Swapping side chains in a minibinder against an iron dependent repressor

The target is the N-terminal DNA binding domain of an iron dependent repressor from Oscillospiraceae.

Target sequence: MKQRRVTHLRYLMTIYELGQVMPEVGAAAVARTLNVSCPSVTRMLGVLMGKGLVVRERYGKIYLTDSGFLLARGFQEKVCTLQRLIPAMDLCLTQEELLETACLLAAALPQHVLEKAGK

Starting binder sequence: PEERKKEIAEKINELPDEFKEPVKSFVEVVLDEFEDDDDEDEILLAILAALDVILSSSGGPLSAEGFFKILVSFVVYIVLRRRRRRR

Modelled complex:
Amino acid sequence: MKQRRVTHLRYLMTIYELGQVMPEVGAAAVARTLNVSCPSVTRMLGVLMGKGLVVRERYGKIYLTDSGFLLARGFQEKVCTLQRLIPAMDLCLTQEELLETACLLAAALPQHVLEKAGK
Amino acid sequence: PEERKKEIAEKINELPDEFKEPVKSFVEVVLDEFEDDDDEDEILLAILAALDVILSSSGGPLSAEGFFKILVSFVVYIVLRRRRRRR
Repeated sequence: MKQRRVTHLRYLMTIYELGQVMPEVGAAAVARTLNVSCPSVTRMLGVLMGKGLVVRERYGKIYLTDSGFLLARGFQEKVCTLQRLIPAMDLCLTQEELLETACLLAAALPQHVLEKAGK
Repeated sequence: PEERKKEIAEKINELPDEFKEPVKSFVEVVLDEFEDDDDEDEILLAILAALDVILSSSGGPLSAEGFFKILVSFVVYIVLRRRRRRR
């Protein structure tokens, strides 16, 4: 199984965003949001726990550690910025194509590069 | 493929210092995302073409906006190519 930095960041961002609108985040909500199987989510949570980025509590609740939270928030900020900037280039992307493009760029570029591009 | 990777490294070293780290990170993410693609050589050639555009655009100072647009166009190409091949 490939370990892709973009995929790890997308999981962290998803957990972060769900935590803002749900009192308890479980694997099923993550799977539904990312359109992946629950076994895939369970395997990735194991990887993220091994990296110290998430914790699972009793009854399967998922929480971000301090490190996971900072990564998720930083990544989400970049993705949101890119989702605003890229459509101005008139490339006629679907919402899925835009998100995939934004996530790849967000994983690759530091925030200060994105801020300069936005001026 | 090793020759193209060497050429990519050489072109990155020709960049202005402020772009070296962002471009290195960009290349790393792209290669990691498309690892095991049967057309690795095609991906490497596309990276070289994007670097050539970046280097050619620096006839005057390359703006941050210009740099950003080049990278976005490349990633859109890659994303659309992957969806066509993998779906």

All structures and effects on binding here come from a computer model, and none has been measured.

The starting binder is our first template, the best design so far, on which each mutant is built and against which it is judged. What does the swap V75E do? Val75, in the binder's fourth helix, rests against the target's Thr101, Leu104 and Leu105.

Result: It is predicted to be severely damaging, and the model cannot place the binder with confidence. A charged carboxylate is probably too costly to bury in this largely nonpolar patch.

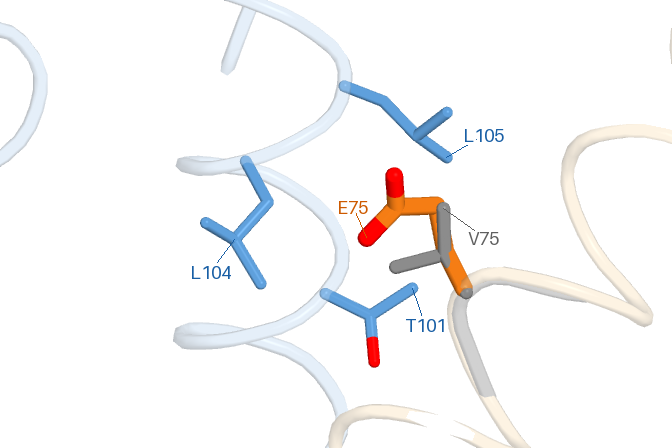
V75E beside the target's Thr101, Leu104 and Leu105, with the old side chain gray, the new one orange and target residues blue. Here and below, any dashes link polar atoms that lie close in one sampled model; the discussion ignores those that don't recur across predictions.

How does L80R fare? Leu80, farther along the same helix, lies against the target's Glu97.

Result: Predicted affinity increases, and this mutant becomes the template. Arg80 still touches Glu97, now forms a salt bridge with it, and hydrogen-bonds to the backbone of the target's Leu91 and Cys92. An acid beside a loop with available backbone carbonyls appears to suit arginine better than leucine.

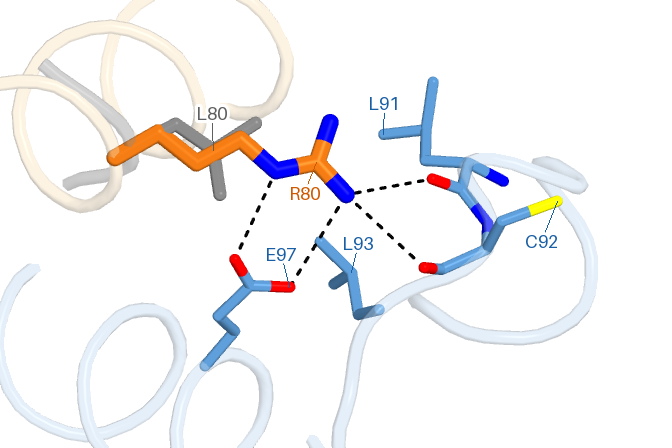
L80R with the target's Leu91, Cys92, Leu93 and Glu97.

What about V29T? Val29, in the binder's second helix, sits on the target's Ala107 and Ala108.

Result: The swap is predicted to be tolerated, without a gain, so valine stays. Threonine touches both alanines, and its similar size and branching probably let it stand in. A salt bridge from the binder's Asp36 to the target's Arg4 disappears at no evident cost.

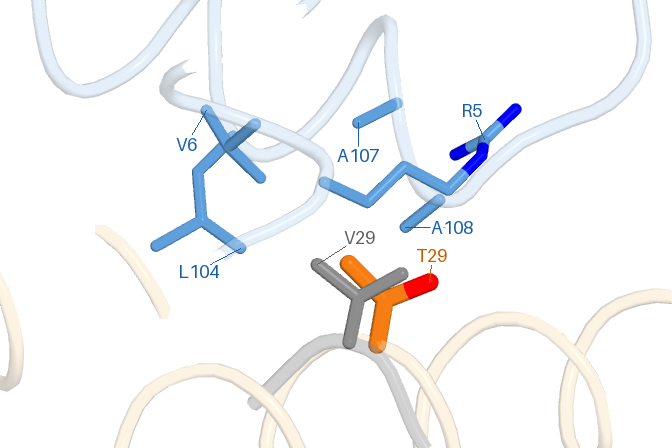
V29T among the target's Arg5, Val6, Leu104, Ala107 and Ala108.

What happens with R86N? Arg86, near the binder's C terminus, forms a salt bridge with the target's Glu100.

Result: Predicted affinity is about the same, and the template stands. Asn86 has no lasting contact with the target, which suggests that this peripheral charge pair contributes little.

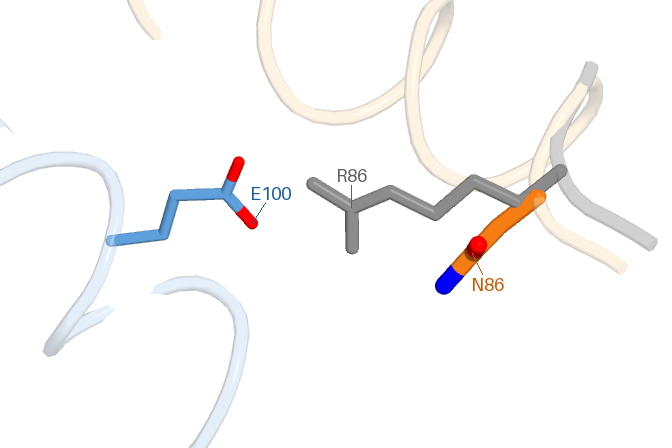
R86N and the target's Glu100.

How does K69L + R80K compare? In the binder's fourth helix, Lys69 leans on the target's Met89, while Arg80 engages Glu97 and the backbone of Leu91 and Cys92.

Result: The pair is predicted to impair binding and is dropped. Leu69 makes no consistent contact. Lys80 keeps the salt bridge and the bond to Cys92 but loses the bond to Leu91, perhaps because lysine offers fewer hydrogen-bonding directions than arginine. Either swap, or both, could be responsible.

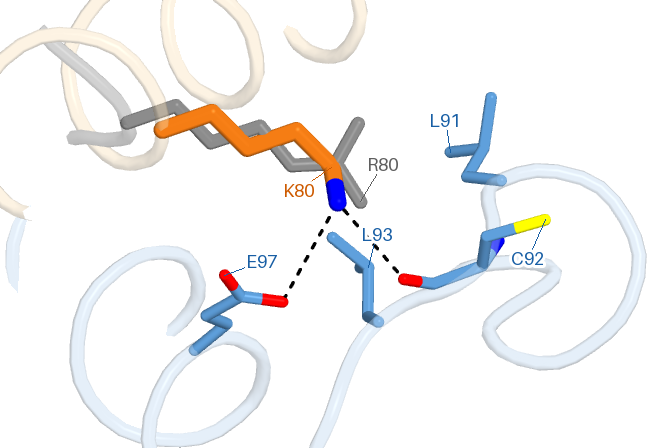
R80K with the target's Leu91, Cys92, Leu93 and Glu97.

What does V29L do where the binder's valine meets the target's Ala107 and Ala108?

Result: Predicted affinity is lower, so valine remains. Leucine touches the same alanines, and the contacts offer no clear explanation. Since threonine was tolerated, the site may prefer a compact side chain branched close to the backbone.

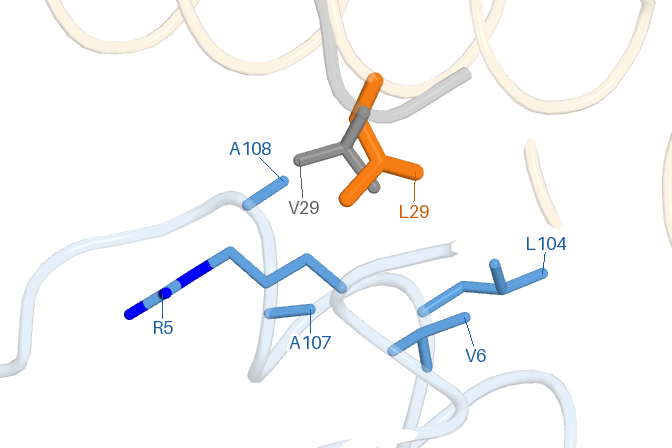
V29L among the target's Arg5, Val6, Leu104, Ala107 and Ala108.

And V72M? Val72, in the binder's fourth helix, nestles among the target's Ile86, Met89 and Leu105.

Result: This swap is predicted to be damaging and is set aside. Met72 keeps Ile86 and Leu105 and reaches the target's Pro87 and Leu91, but both it and the binder's Lys69 lose touch with Met89. The longer chain probably disturbs a close fit, even while finding new neighbors.

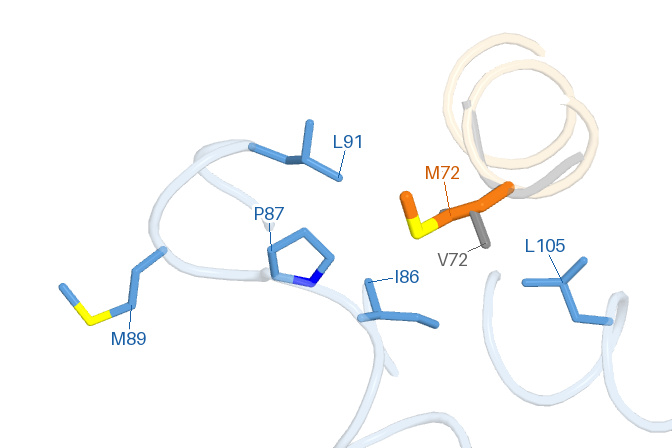
V72M with the target's Ile86, Pro87, Met89, Leu91 and Leu105.

What is the effect of P22L? Pro22, in the binder's second helix, touches the target's Val113.

Result: Predicted affinity barely moves, and proline is retained. Leu22 adds the target's Pro110 to the Val113 contact, while the binder's Phe67 slips off Val113. The gain and loss may cancel.

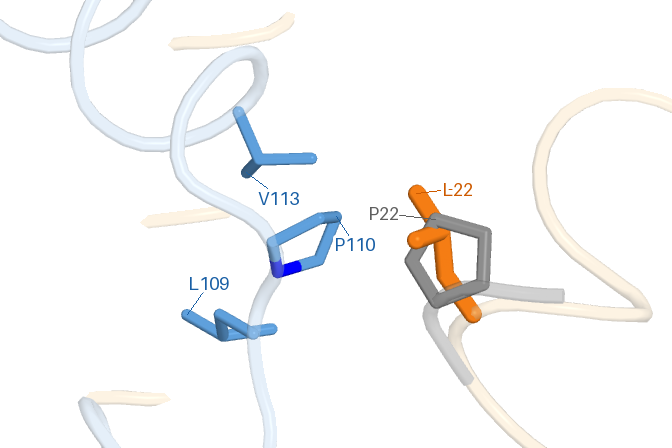
P22L near the target's Leu109, Pro110 and Val113.

What comes of D32F + V76A? Asp32, in the binder's second helix, hydrogen-bonds to the backbone of the target's Arg5, and Val76, in the fourth, meets the target's Leu93.

Result: Predicted affinity decreases, and neither swap is kept. Phe32 lies against the target's Gln3 and Arg4 but cannot make the side-chain hydrogen bond. Ala76 still reaches Leu93, with less nonpolar surface to offer. Both are plausible costs, and this mutant cannot separate them.

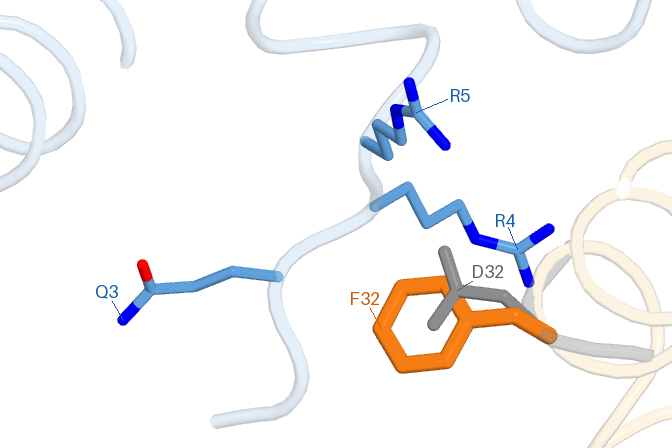
D32F beside the target's Gln3, Arg4 and Arg5.

How does V76T behave on its own, again replacing the binder's valine against the target's Leu93?

Result: It is predicted to impair binding, so the template is unchanged. Thr76 touches the target's Leu91 as well as Leu93, but a hydroxyl between leucines likely gives up water without finding a good partner. The valine-to-threonine exchange tolerated at binder position 29 thus does not transfer here.

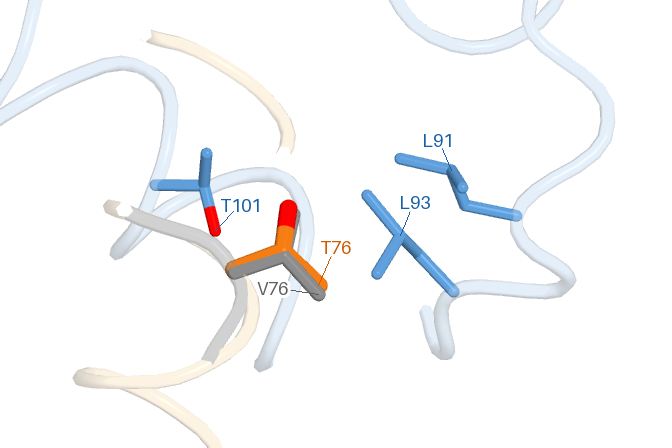
V76T with the target's Leu91, Leu93 and Thr101.

What does P22T make of the binder's proline contact with the target's Val113?

Result: The swap is predicted to be tolerated but is not adopted. Thr22 keeps that contact, and the binder's Phe67 again loses its own. With proline, leucine and threonine performing alike, this position seems undemanding.

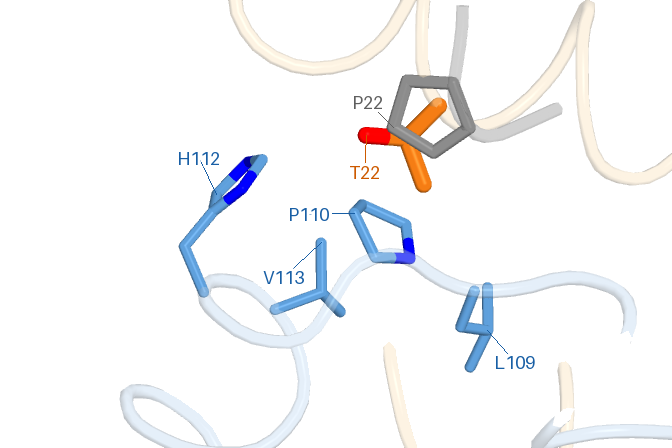
P22T near the target's Leu109, Pro110, His112 and Val113.

What follows from the charge reversal E35R? Glu35, in a binder loop, rests against the target's Lys2.

Result: Predicted affinity is essentially unchanged, and glutamate stays. Arg35 only grazes Lys2. Both residues sit in loops and can probably move apart, which would make the charge matter little.

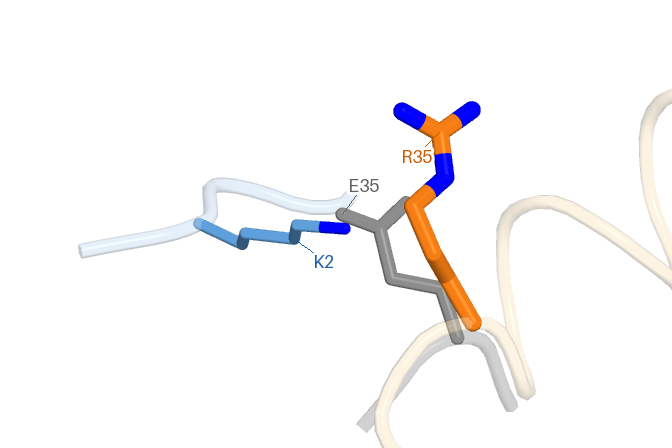
E35R and the target's Lys2.

How does V72L fare in the space the binder's valine occupies among the target's Ile86, Met89 and Leu105?

Result: Predicted affinity is lower, and the swap is discarded. Leu72 touches the target's Ile86 and Leu91 but loses Met89 and Leu105, while the binder's Phe68 picks up the target's Leu105 and Leu109. As with methionine, extra bulk seems to rearrange packing that suits valine.

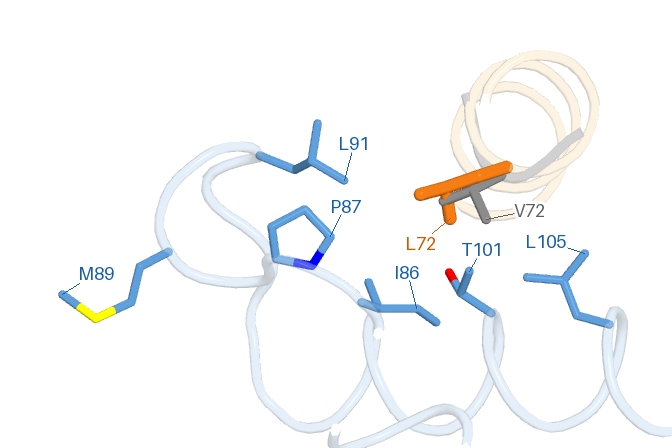
V72L with the target's Ile86, Pro87, Met89, Leu91, Thr101 and Leu105.

What about F67Y? Phe67, in the binder's fourth helix, lies on the target's Val113.

Result: The added hydroxyl is predicted to be damaging, so phenylalanine stays. Tyr67 has no stable hold on the target. Yet both swaps at binder position 22 lost the same contact without penalty, so that alone is an incomplete explanation. The hydroxyl may itself be awkward to accommodate.

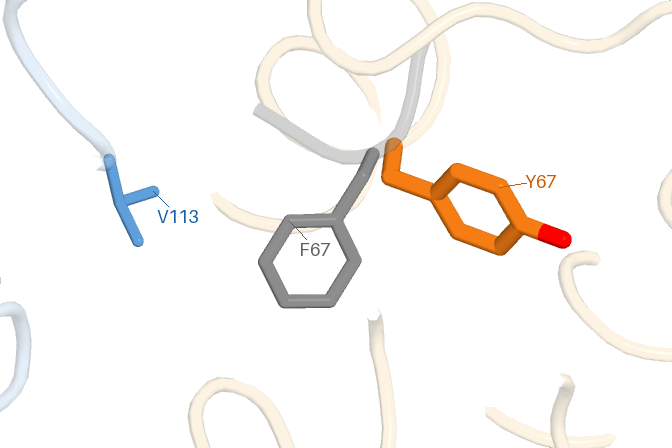
F67Y and the target's Val113.

What happens next door with F68L? The binder's Phe68 sits among the target's Leu82, Leu85, Leu114 and Ala117.

Result: This swap is predicted to improve binding and joins L80R in the template. Leu68 keeps Leu82 and Ala117, gives up Leu85 and Leu114, and gains the target's Met89. Elsewhere, the binder's Phe26, Val29 and Ala64 gain contacts with the target's Leu105, Leu104 and Ala117, respectively. The smaller, still nonpolar side chain may let both binder helices settle more closely.

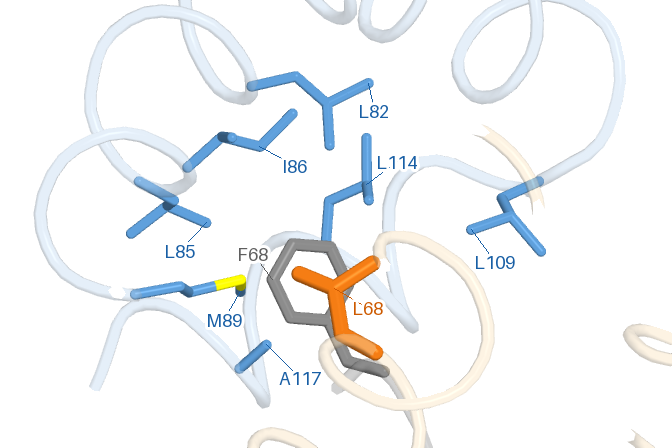
F68L among the target's Leu82, Leu85, Ile86, Met89, Leu109, Leu114 and Ala117.

How does E33N + V79A compare? In the current template, Glu33 of the second helix touches the target's Arg4 and shares a backbone hydrogen bond with it. Val79, in the fourth helix, lies against the target's Glu97 and Glu100.

Result: The pair is predicted to be advantageous, and both swaps enter the template. Asn33 rests on the target's Leu104, while Ala79 makes no persistent contact. The binder's Asp32 gains a hydrogen bond to the target's Arg5 backbone, and its Arg83 gains a salt bridge to Glu97. Removing a charge near Leu104 might help, as might trimming a nonpolar group beside two acids, but neither swap can be credited alone.

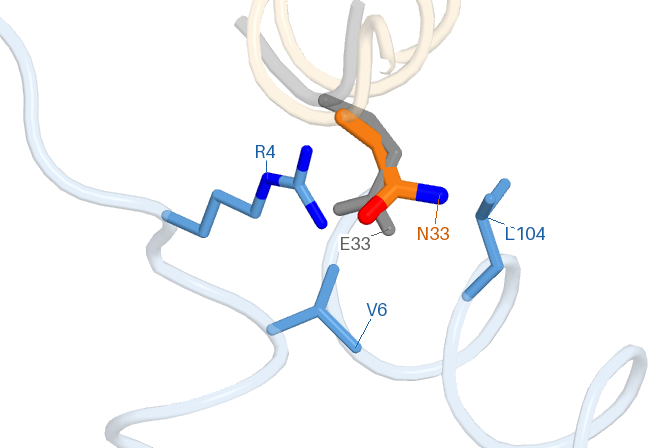
E33N with the target's Arg4, Val6 and Leu104.

What does E65A do? Glu65, in the binder's fourth helix, only brushes the target's Met89 and Ala117.

Result: Predicted affinity stays about level, and the template holds. Ala65 settles against Ala117, but this small contact at the margin apparently adds little.

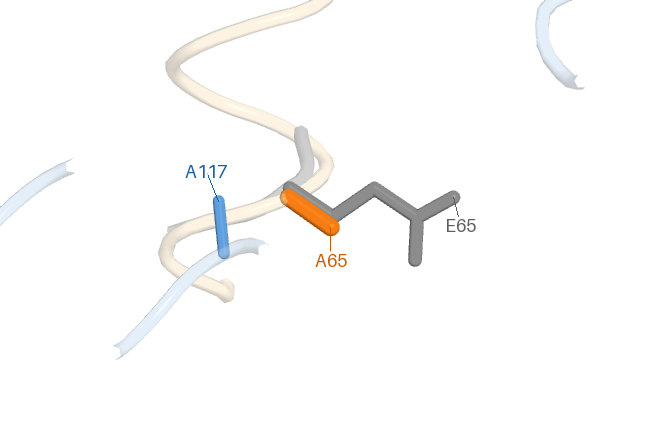
E65A and the target's Ala117.

And what of V75A? In this template, the binder's Val75 presses on the target's Thr101 and Leu105.

Result: Predicted affinity decreases sharply, so valine is kept. Ala75 scarcely reaches the target's Thr101 and Leu104, and the binder's Val29 loses Leu104. Removing two methyl groups probably leaves a gap in the middle of the interface. Taken with V75E, this suggests the site needs both nonpolar character and enough volume.

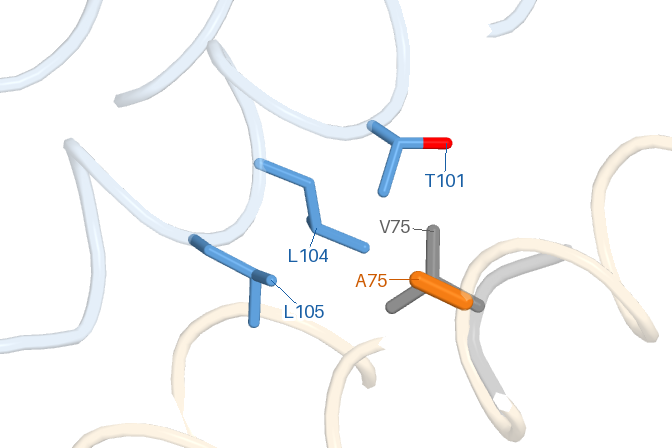
V75A beside the target's Thr101, Leu104 and Leu105.

The best design overall carries E33N + F68L + V79A + L80R. Its predicted affinity is far higher than that of the starting binder, and its interface is modelled with confidence.

Final binder sequence: PEERKKEIAEKINELPDEFKEPVKSFVEVVLDNFEDDDDEDEILLAILAALDVILSSSGGPLSAEGFLKILVSFVVYIARRRRRRRR

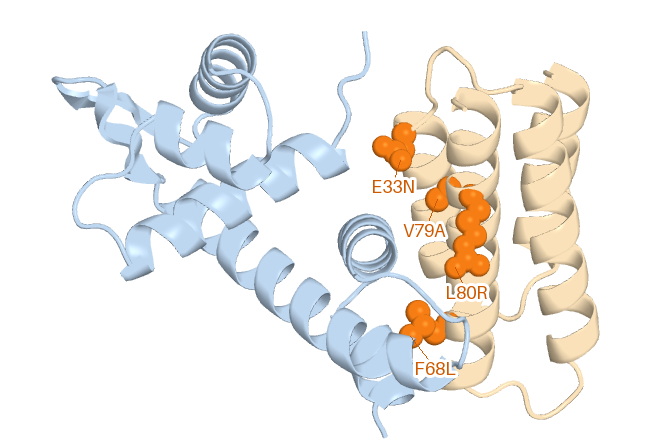
The whole final complex, with the target pale blue, the binder pale orange and side chains that differ from the start as orange spheres.

So what does this target want from a binder? The predictions favor a closely fitted nonpolar face on the fourth helix. Binder position 75 is the most sensitive tested, with valine against the target's Thr101 and Leu105. Valine is also favored at 72, among the target's Ile86, Met89 and Leu105, and at 76, against Leu93. Leucine is preferred to phenylalanine at binder position 68, and phenylalanine to tyrosine at 67. On the second helix, a compact valine or threonine at 29 suits the target's Ala107 and Ala108.

Beside this face, the predictions favor arginine at binder position 80, pairing with the target's Glu97 and the backbone around Cys92. The binder's Asn33 and Ala79 are supported only as a pair, while positions 22, 35, 65 and 86 seem indifferent to the swaps tried. The changes predicted to be worth avoiding are charge or lost volume at 75, longer side chains at 29 and 72, and hydroxyls at 67 and 76.